# Reading a minibinder's interface with a bacterial antitoxin

The target is the antitoxin subunit of a bacterial toxin-antitoxin system, or possibly one domain of it. Its binding site is mostly helical, with hydrophobic and aromatic side chains lying among lysines and arginines.

Target sequence: MPLDASRYLQLTDDEIEHIDQFLFRFAKLQDAIGEKLFIAMLEFLKEENLRSKPFIDILNRLEQLELLEDKNVWLELRKIRNSIAHQYEDEPKQATDALNTIYQAKATLDSIYSLLKTRYISFQDQSYG

The starting design, a 78-residue minibinder that meets the site with two helices: MSERDYYFEEGLEVVAEIFEMAMEPGATDKEKAELLSFALEVLDLFMALDKPGMLKRLKRFFRRFRRYRRRFRRRLRQ

Folding the sequences together gives this model.
């Protein structure tokens, strides 16, 4: 349920703690996927020189291999992740808009992860190569 | 710090260790695939950590991974 400014002002300490846990997990999951899983997938596919590549080149390669549908979606998730520090310091409307954006972004993160997992399973099923 | 947060942070360290193990010079291609499968399993658990029973499955995952890690490291020493 989207959070509005009136509800935001009425959040209990317990509710704020649960929101903080969600934000922390969202940020750390995105970091694990982007910093580790993306690289590991390309290494599994025997891609070379991954450690010397700028991150944008990693995203381009994932897109070319159909492991990532749209690199701009990932870059937008990164902007949202970087905005987390500002959720509670702004006016209630601005804070609720940011939090609601992050809640929606979790579904997008889940979708990106699910595609990677599906492609990995498909690669494991290939018997000859 | 809640119990879920504690095991989540431990799981992040396990993810990092999995990738370090895959980089070991003596890791075979089979072991690298097994390690990637462990990484995907723990990330699956993280994506559903708030669901009932997921914390218990995460604890069980840690026992399985620690057993695998001991065998992996023993093999590399030989």
């Amino acid at each position: 349920m989207p959070l509005d400014a009136s509800r935001y002002l009425q959040l209990t300490d317990d509710e704020i703690e649960h929101i903080d846990q969600f934000l922390f997990r969202f940020a750390k999951l995105q970091d694990a996927i982007g910093e580790k899983l993306f690289i590991a997938m390309l290494e599994f596919l025997k891609e070379e020189n991954l450690r010397s590549k700028p991150f944008i080149d990693i995203l381009n390669r994932l897109e070319q291999l159909e492991l990532l549908e749209d690199k701009n979606v990932w870059l937008e998730l990164r902007k949202i992740r970087n905005s987390i520090a500002h959720q509670y310091e702004d006016e209630p409307k601005q804070a609720t808009d940011a939090l609601n954006t992050i809640y929606q972004a979790k579904a997008t993160l889940d979708s990106i992860y699910s595609l990677l997992k599906t492609r990995y399973i498909s690669f494991q099923d290939q018997s000859y190569g | 710090m809640s119990e879920r947060d504690y095991y989540f942070e431990e799981g992040l360290e396990v993810v990092a260790e999995i990738f370090e193990m895959a980089m070991e010079p003596g890791a075979t291609d089979k072991e690298k695939a097994e390690l990637l499968s462990f990484a995907l399993e723990v990330l699956d658990l993280f994506m559903a950590l708030d669901k009932p029973g997921m914390l218990k499955r995460l604890k069980r995952f840690f026992r399985r991974f620690r057993r695998y890690r001991r065998r992996f490291r023993r093999r590399l020493r030989q």

All structures here are predictions, and the binding outcomes are computed from them rather than measured. Each design makes substitutions in the incumbent, the best binder so far, and is compared with it. "Position" always refers to the binder.

## Helix 1 and its neighbours

What happens with F to R at position 19 and D to F at position 44? Binder F19, on helix 1, rests against target K36 and A40. Binder D44, on helix 2, hydrogen-bonds to target Y113 and forms a salt bridge with K117.

Result: The design is predicted to bind worse. The arginine reaches the backbone of target E35 but sits near the positive K36 and R51, while the phenylalanine only grazes Y113 and K117. Charge repulsion and the lost salt bridge could both contribute.

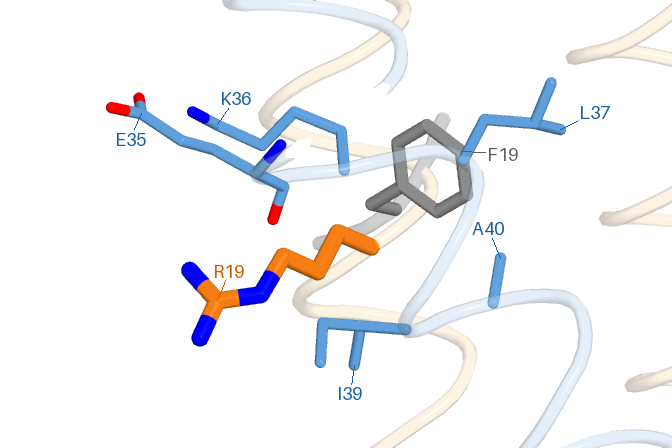
F to R at position 19, with the old side chain gray, the new one orange, and target E35, K36, L37, I39 and A40 blue. Dashes in these pictures mark polar contacts in a single prediction; the description keeps to bonds found in a majority of the models.

What does R to Y at position 4 do? The binder's arginine makes only glancing contact with target R25.

Result: Predicted binding is about the same, and the incumbent stays. The tyrosine lies against target R25 and binder L49 gains contacts, but binder D50 loses its salt bridge to R25. These changes may cancel.

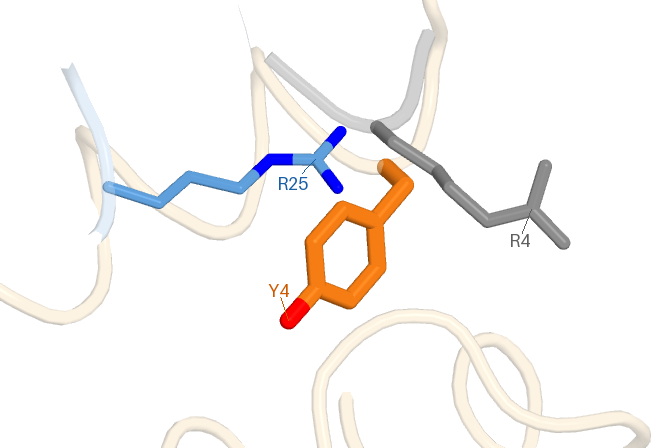
R to Y at position 4, beside target R25.

How about F to N at position 8, F to W at position 19 and M to Y at position 47? Binder F8 nestles among target F24, R25, K28 and L29, and F19 meets target K36 and A40. Binder M47 touches target L29, L109, D110 and Y113.

Result: The predicted effect is strongly negative, and no reliable complex emerges. Replacing the well-packed ring at position 8 with a small polar amide is a plausible cause, though the substitutions cannot be separated.

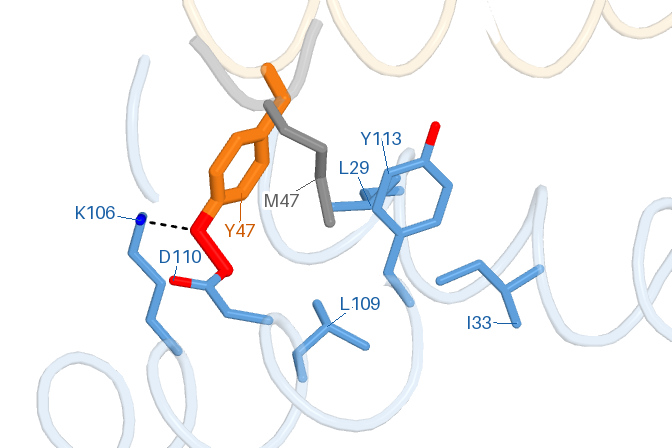
M to Y at position 47, with target L29, I33, K106, L109, D110 and Y113.

## Helix 2 and the target's tyrosines

What follows from L to K at position 36 with L to Q at position 49? Binder L36 sits against the rings of target F44 and Y120, whereas L49, in a binder loop, scarcely reaches target R25.

Result: This design is predicted to bind far worse, and its placement is uncertain. A charged lysine probably suits that aromatic patch poorly, although the loop substitution may contribute.

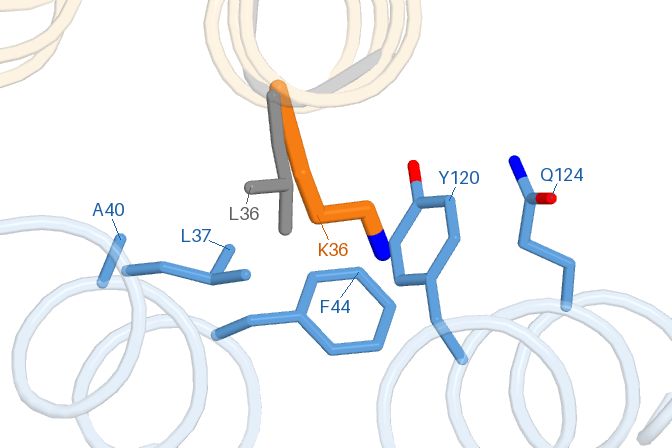
L to K at position 36, overlaid on the incumbent's pose, near target L37, A40, F44, Y120 and Q124.

Does D to E at position 44 make a difference? The binder's aspartate hydrogen-bonds to target Y113 and pairs with K117. Glutamate carries the same charge one carbon farther out.

Result: The predicted effect is neutral, so aspartate stays. Glutamate gives up the hydrogen bonds but still touches target Y113 and keeps the K117 salt bridge, suggesting that charge matters more here than exact geometry.

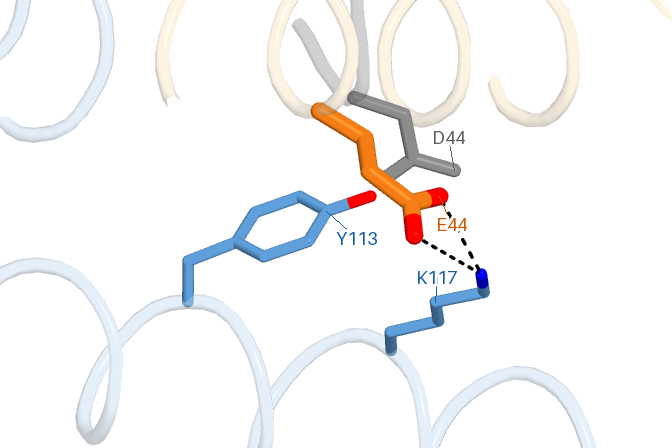
D to E at position 44, with target Y113 and K117.

What about L to E at position 40? The binder's leucine lies among target L37, Y113 and Y120.

Result: Predicted binding is far worse, with no dependable pose to inspect. The likely problem is the cost of stripping water from a carboxylate to place it in a largely hydrophobic pocket.

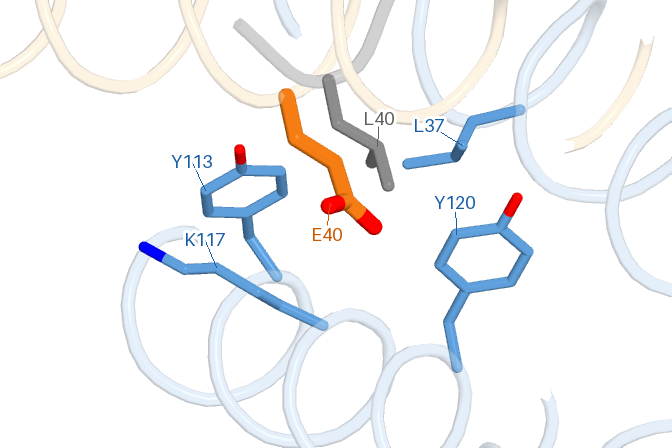
L to E at position 40, with target L37, Y113, K117 and Y120.

How does H fare in the substitution L to H at position 36? The leucine it replaces contacts target F44 and Y120.

Result: The design is predicted to bind far worse. Histidine still touches both rings and even hydrogen-bonds to target Y120, but binder A33 and S37 lose their own bonds to that tyrosine. A polar group here seems to disturb more than it adds.

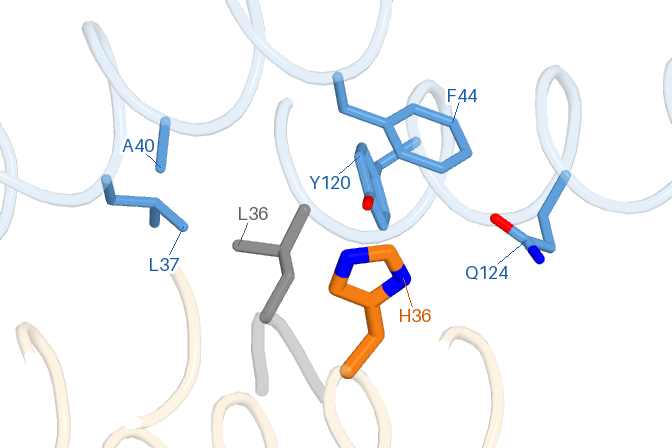
L to H at position 36, among target L37, A40, F44, Y120 and Q124.

What is the effect of D to Q at position 44? The aspartate engages target Y113 and K117, and glutamine is a neutral counterpart of the glutamate tried earlier.

Result: The predicted effect is negative. Glutamine touches target Y113 and hydrogen-bonds to K117, but cannot form a salt bridge. Since the similarly sized glutamate is tolerated, the missing charge is the likeliest explanation.

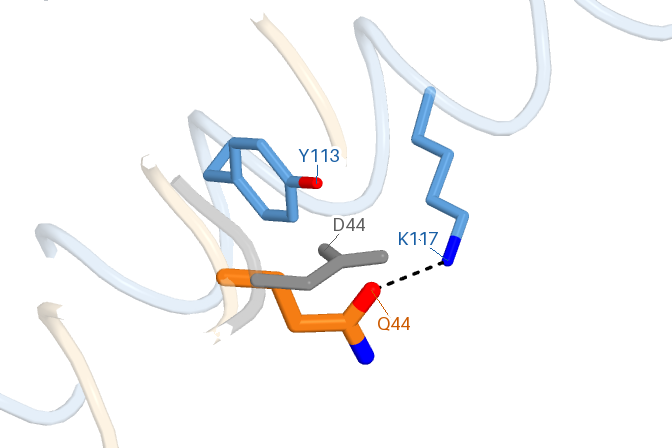
D to Q at position 44, beside target Y113 and K117.

What comes of F to L at position 19, L to G at position 40 and L to R at position 49? Binder F19 covers target K36 and A40, L40 contacts target L37, Y113 and Y120, and L49 brushes target R25.

Result: Binding is predicted to be much worse, and the binder cannot be placed with confidence. Glycine would leave the pocket empty and tends to destabilize helices, but the other substitutions may share responsibility.

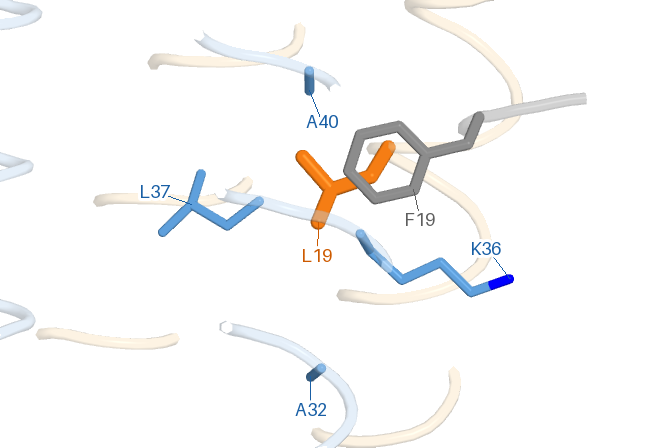
F to L at position 19, with target A32, K36, L37 and A40.

Does L to V at position 40 change things? Leucine touches target L37, Y113 and Y120. Valine is also hydrophobic, but shorter and branched nearer the backbone.

Result: This design is predicted to bind worse. Valine keeps the contact with target Y120 and a backbone hydrogen bond to Y113, yet no longer packs against L37 or Y113. It appears too short for the pocket, despite new contacts made by its neighbours.

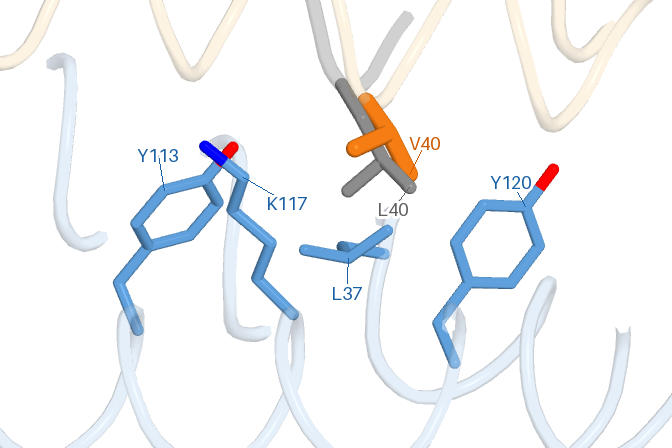
L to V at position 40, with target L37, Y113, K117 and Y120.

And L to F at position 40? Here a larger, aromatic side chain replaces the leucine that meets target L37, Y113 and Y120.

Result: The design is predicted to bind better and becomes the incumbent. Phenylalanine retains those contacts and extends to target M41, L116 and K117. Alongside valine and glutamate, it suggests a pocket that rewards being filled with nonpolar bulk.

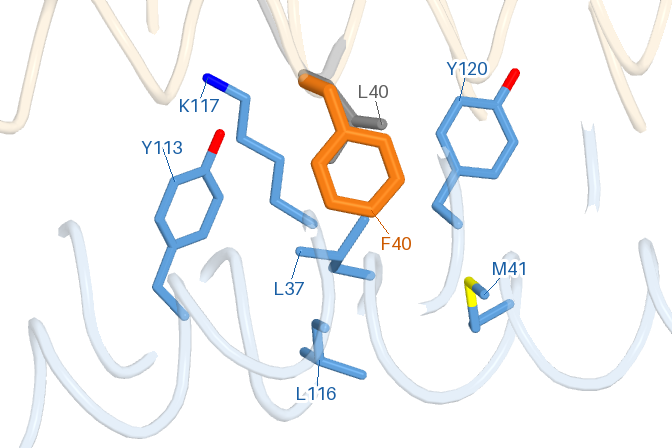
L to F at position 40, among target L37, M41, Y113, L116, K117 and Y120.

## Across both helices

What happens with F to E at position 8, S to N at position 37 and F to R at position 40? Binder F8 lies against target F24, R25, K28 and L29. Binder S37 hydrogen-bonds to target Y120 and Q124, and F40 fills the neighbouring pocket.

Result: The predicted effect is large and negative, leaving no trustworthy pose. Exchanging packed aromatic rings for charges probably undermines both helices' contacts. The asparagine's part is unknown.

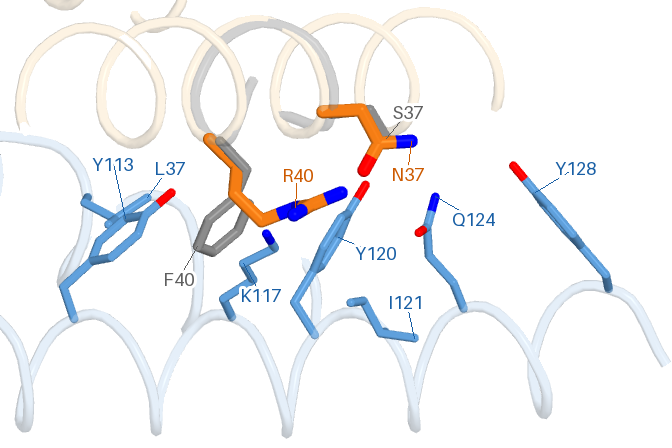
F to R at position 40 and S to N at position 37, overlaid on the incumbent's pose, near target L37, Y113, K117, Y120 and Q124.

How do M to F at position 23 and M to F at position 47 fare together? In the incumbent, M23 touches target R51, and M47 touches target L29 and Y113.

Result: The predicted effect is positive, and both are carried forward. Binder F23 adds contacts with target I39 and E43, while F47 adds target I33, K106, L109 and D110. Broader packing is the likely benefit, though this design alone cannot say which ring supplies it.

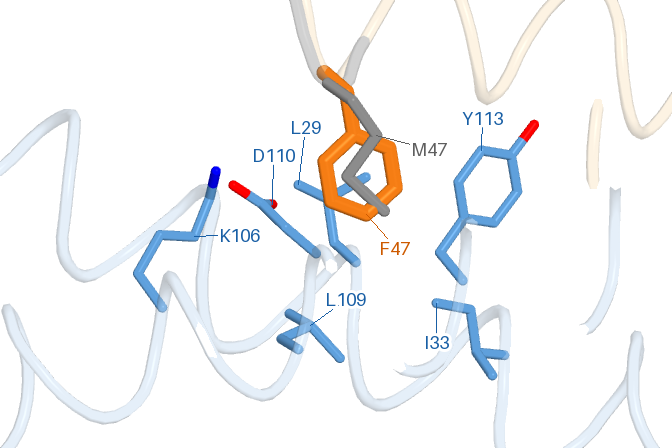
M to F at position 47, with target L29, I33, K106, L109, D110 and Y113.

What of L to Y at position 12 with L to R at position 43? Binder L12 leans on target F24 and K28, and binder L43 on target Y113.

Result: The pair is predicted to bind far worse, with no convincing arrangement of the complex. Tyrosine may crowd its surroundings, or arginine may bring charge into a hydrophobic region, but there are no reliable contacts to settle it.

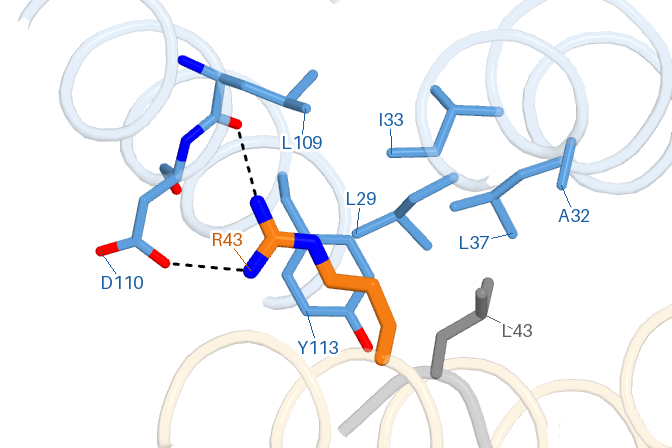
L to R at position 43, with target L29, A32, I33, L37, L109, D110 and Y113.

What does F to M at position 23 do on its own? This restores methionine where the binder's ring contacts target I39, E43 and R51.

Result: Predicted binding is essentially unchanged, and the incumbent keeps F23. Methionine touches only target R51, so the ring's extra contacts seem to count for little. That points to binder F47 as the source of the earlier gain.

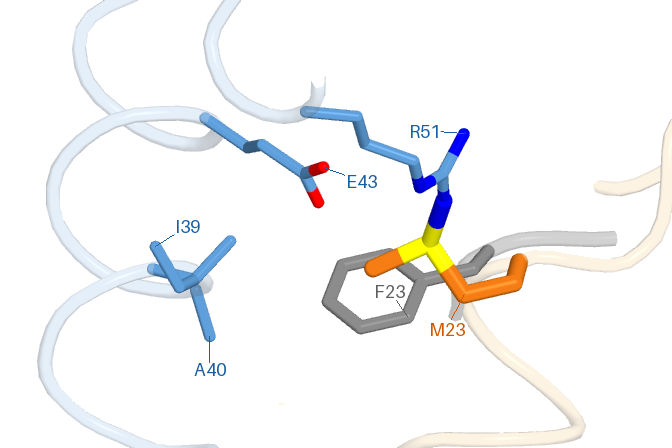
F to M at position 23, near target I39, A40, E43 and R51.

What if D to E at position 5 and F to L at position 46 accompany F to M at position 23? Binder D5 hydrogen-bonds to target Q21 and sits near the like-charged E17. Binder F46 touches target L29, and F23 meets target I39, E43 and R51.

Result: This design is predicted to bind better and takes over as the incumbent. Binder E5 forms a salt bridge with target R25, as D5 does in the starting design. Binder M23 touches target R51, and L46 hardly reaches target L29. The regained salt bridge may explain the gain, but its effect is not separated from that of position 46.

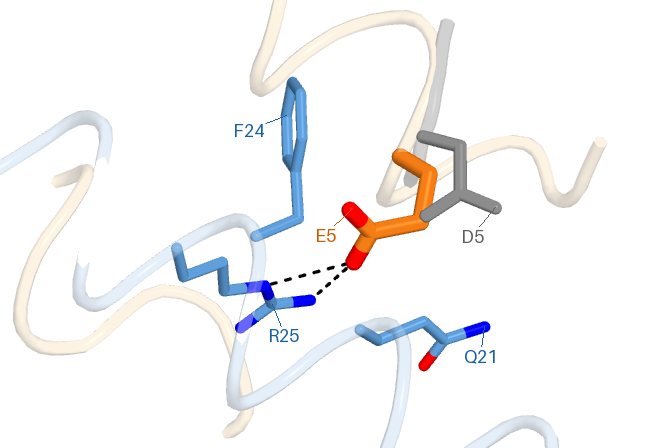
D to E at position 5, with target Q21, F24 and R25.

How does the binder respond to F to L at position 8, M to F at position 23 and S to R at position 37? Binder F8 now contacts target F24, R25 and L29, and M23 touches target R51. Binder S37 hydrogen-bonds to target Y120 and Q124.

Result: The predicted effect is strongly negative. Leucine loses target L29, arginine makes none of serine's hydrogen bonds, and binder E5 loses its salt bridge. The new ring rests on target A40 and E43. Since exchanging M and F at position 23 alone changes little, positions 8 and 37 are the likelier causes.

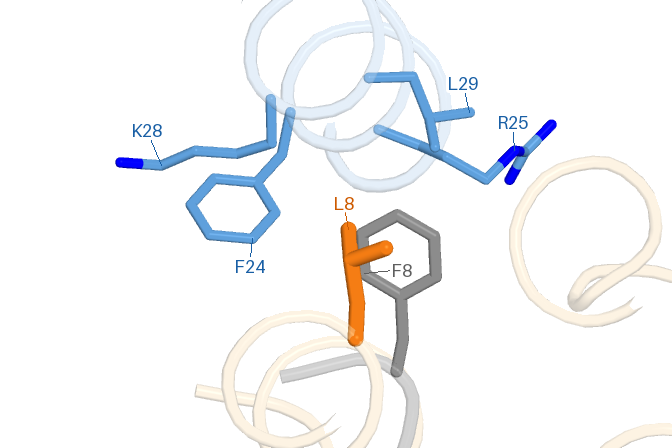
F to L at position 8, with target F24, R25, K28 and L29.

## The whole interface

The best design carries D to E at position 5, L to F at position 40, F to L at position 46 and M to F at position 47. It is predicted to bind far better than the starting design, with a confidently modelled interface.

Its sequence: MSEREYYFEEGLEVVAEIFEMAMEPGATDKEKAELLSFAFEVLDLLFALDKPGMLKRLKRFFRRFRRYRRRFRRRLRQ

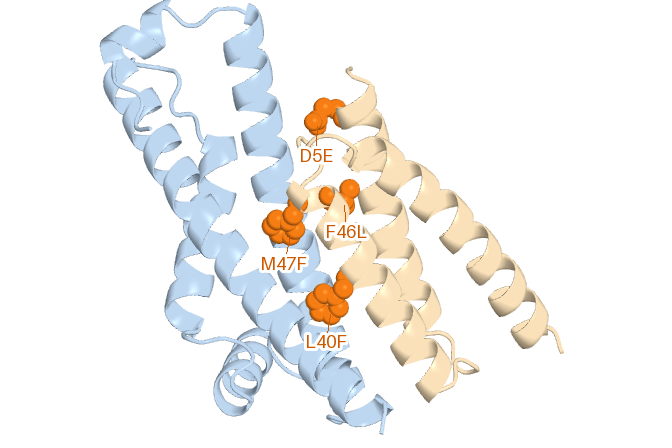
The final complex, with the target pale blue, the binder pale orange and the side chains that differ from the start as orange spheres.

The predictions favor a hydrophobic core on helix 2. Phenylalanine at position 40 fills the pocket lined by target L37, M41, Y113, L116 and Y120, and phenylalanine at position 47 covers target L29, I33 and L109. Leucine at position 36 suits target F44 and Y120. Binder F8, L12, F19, S37 and L43 look worth keeping too, although they are only ever changed in combination.

Around that core, the predictions favor acidic side chains facing the target's positive charges: aspartate or glutamate at position 44 for target K117 and, less certainly, glutamate at position 5 for target R25. Positions 4 and 23 tolerate the alternatives tried. The changes to avoid are polar or charged side chains at positions 36 and 40, a smaller side chain at position 40, and the loss of negative charge at position 44.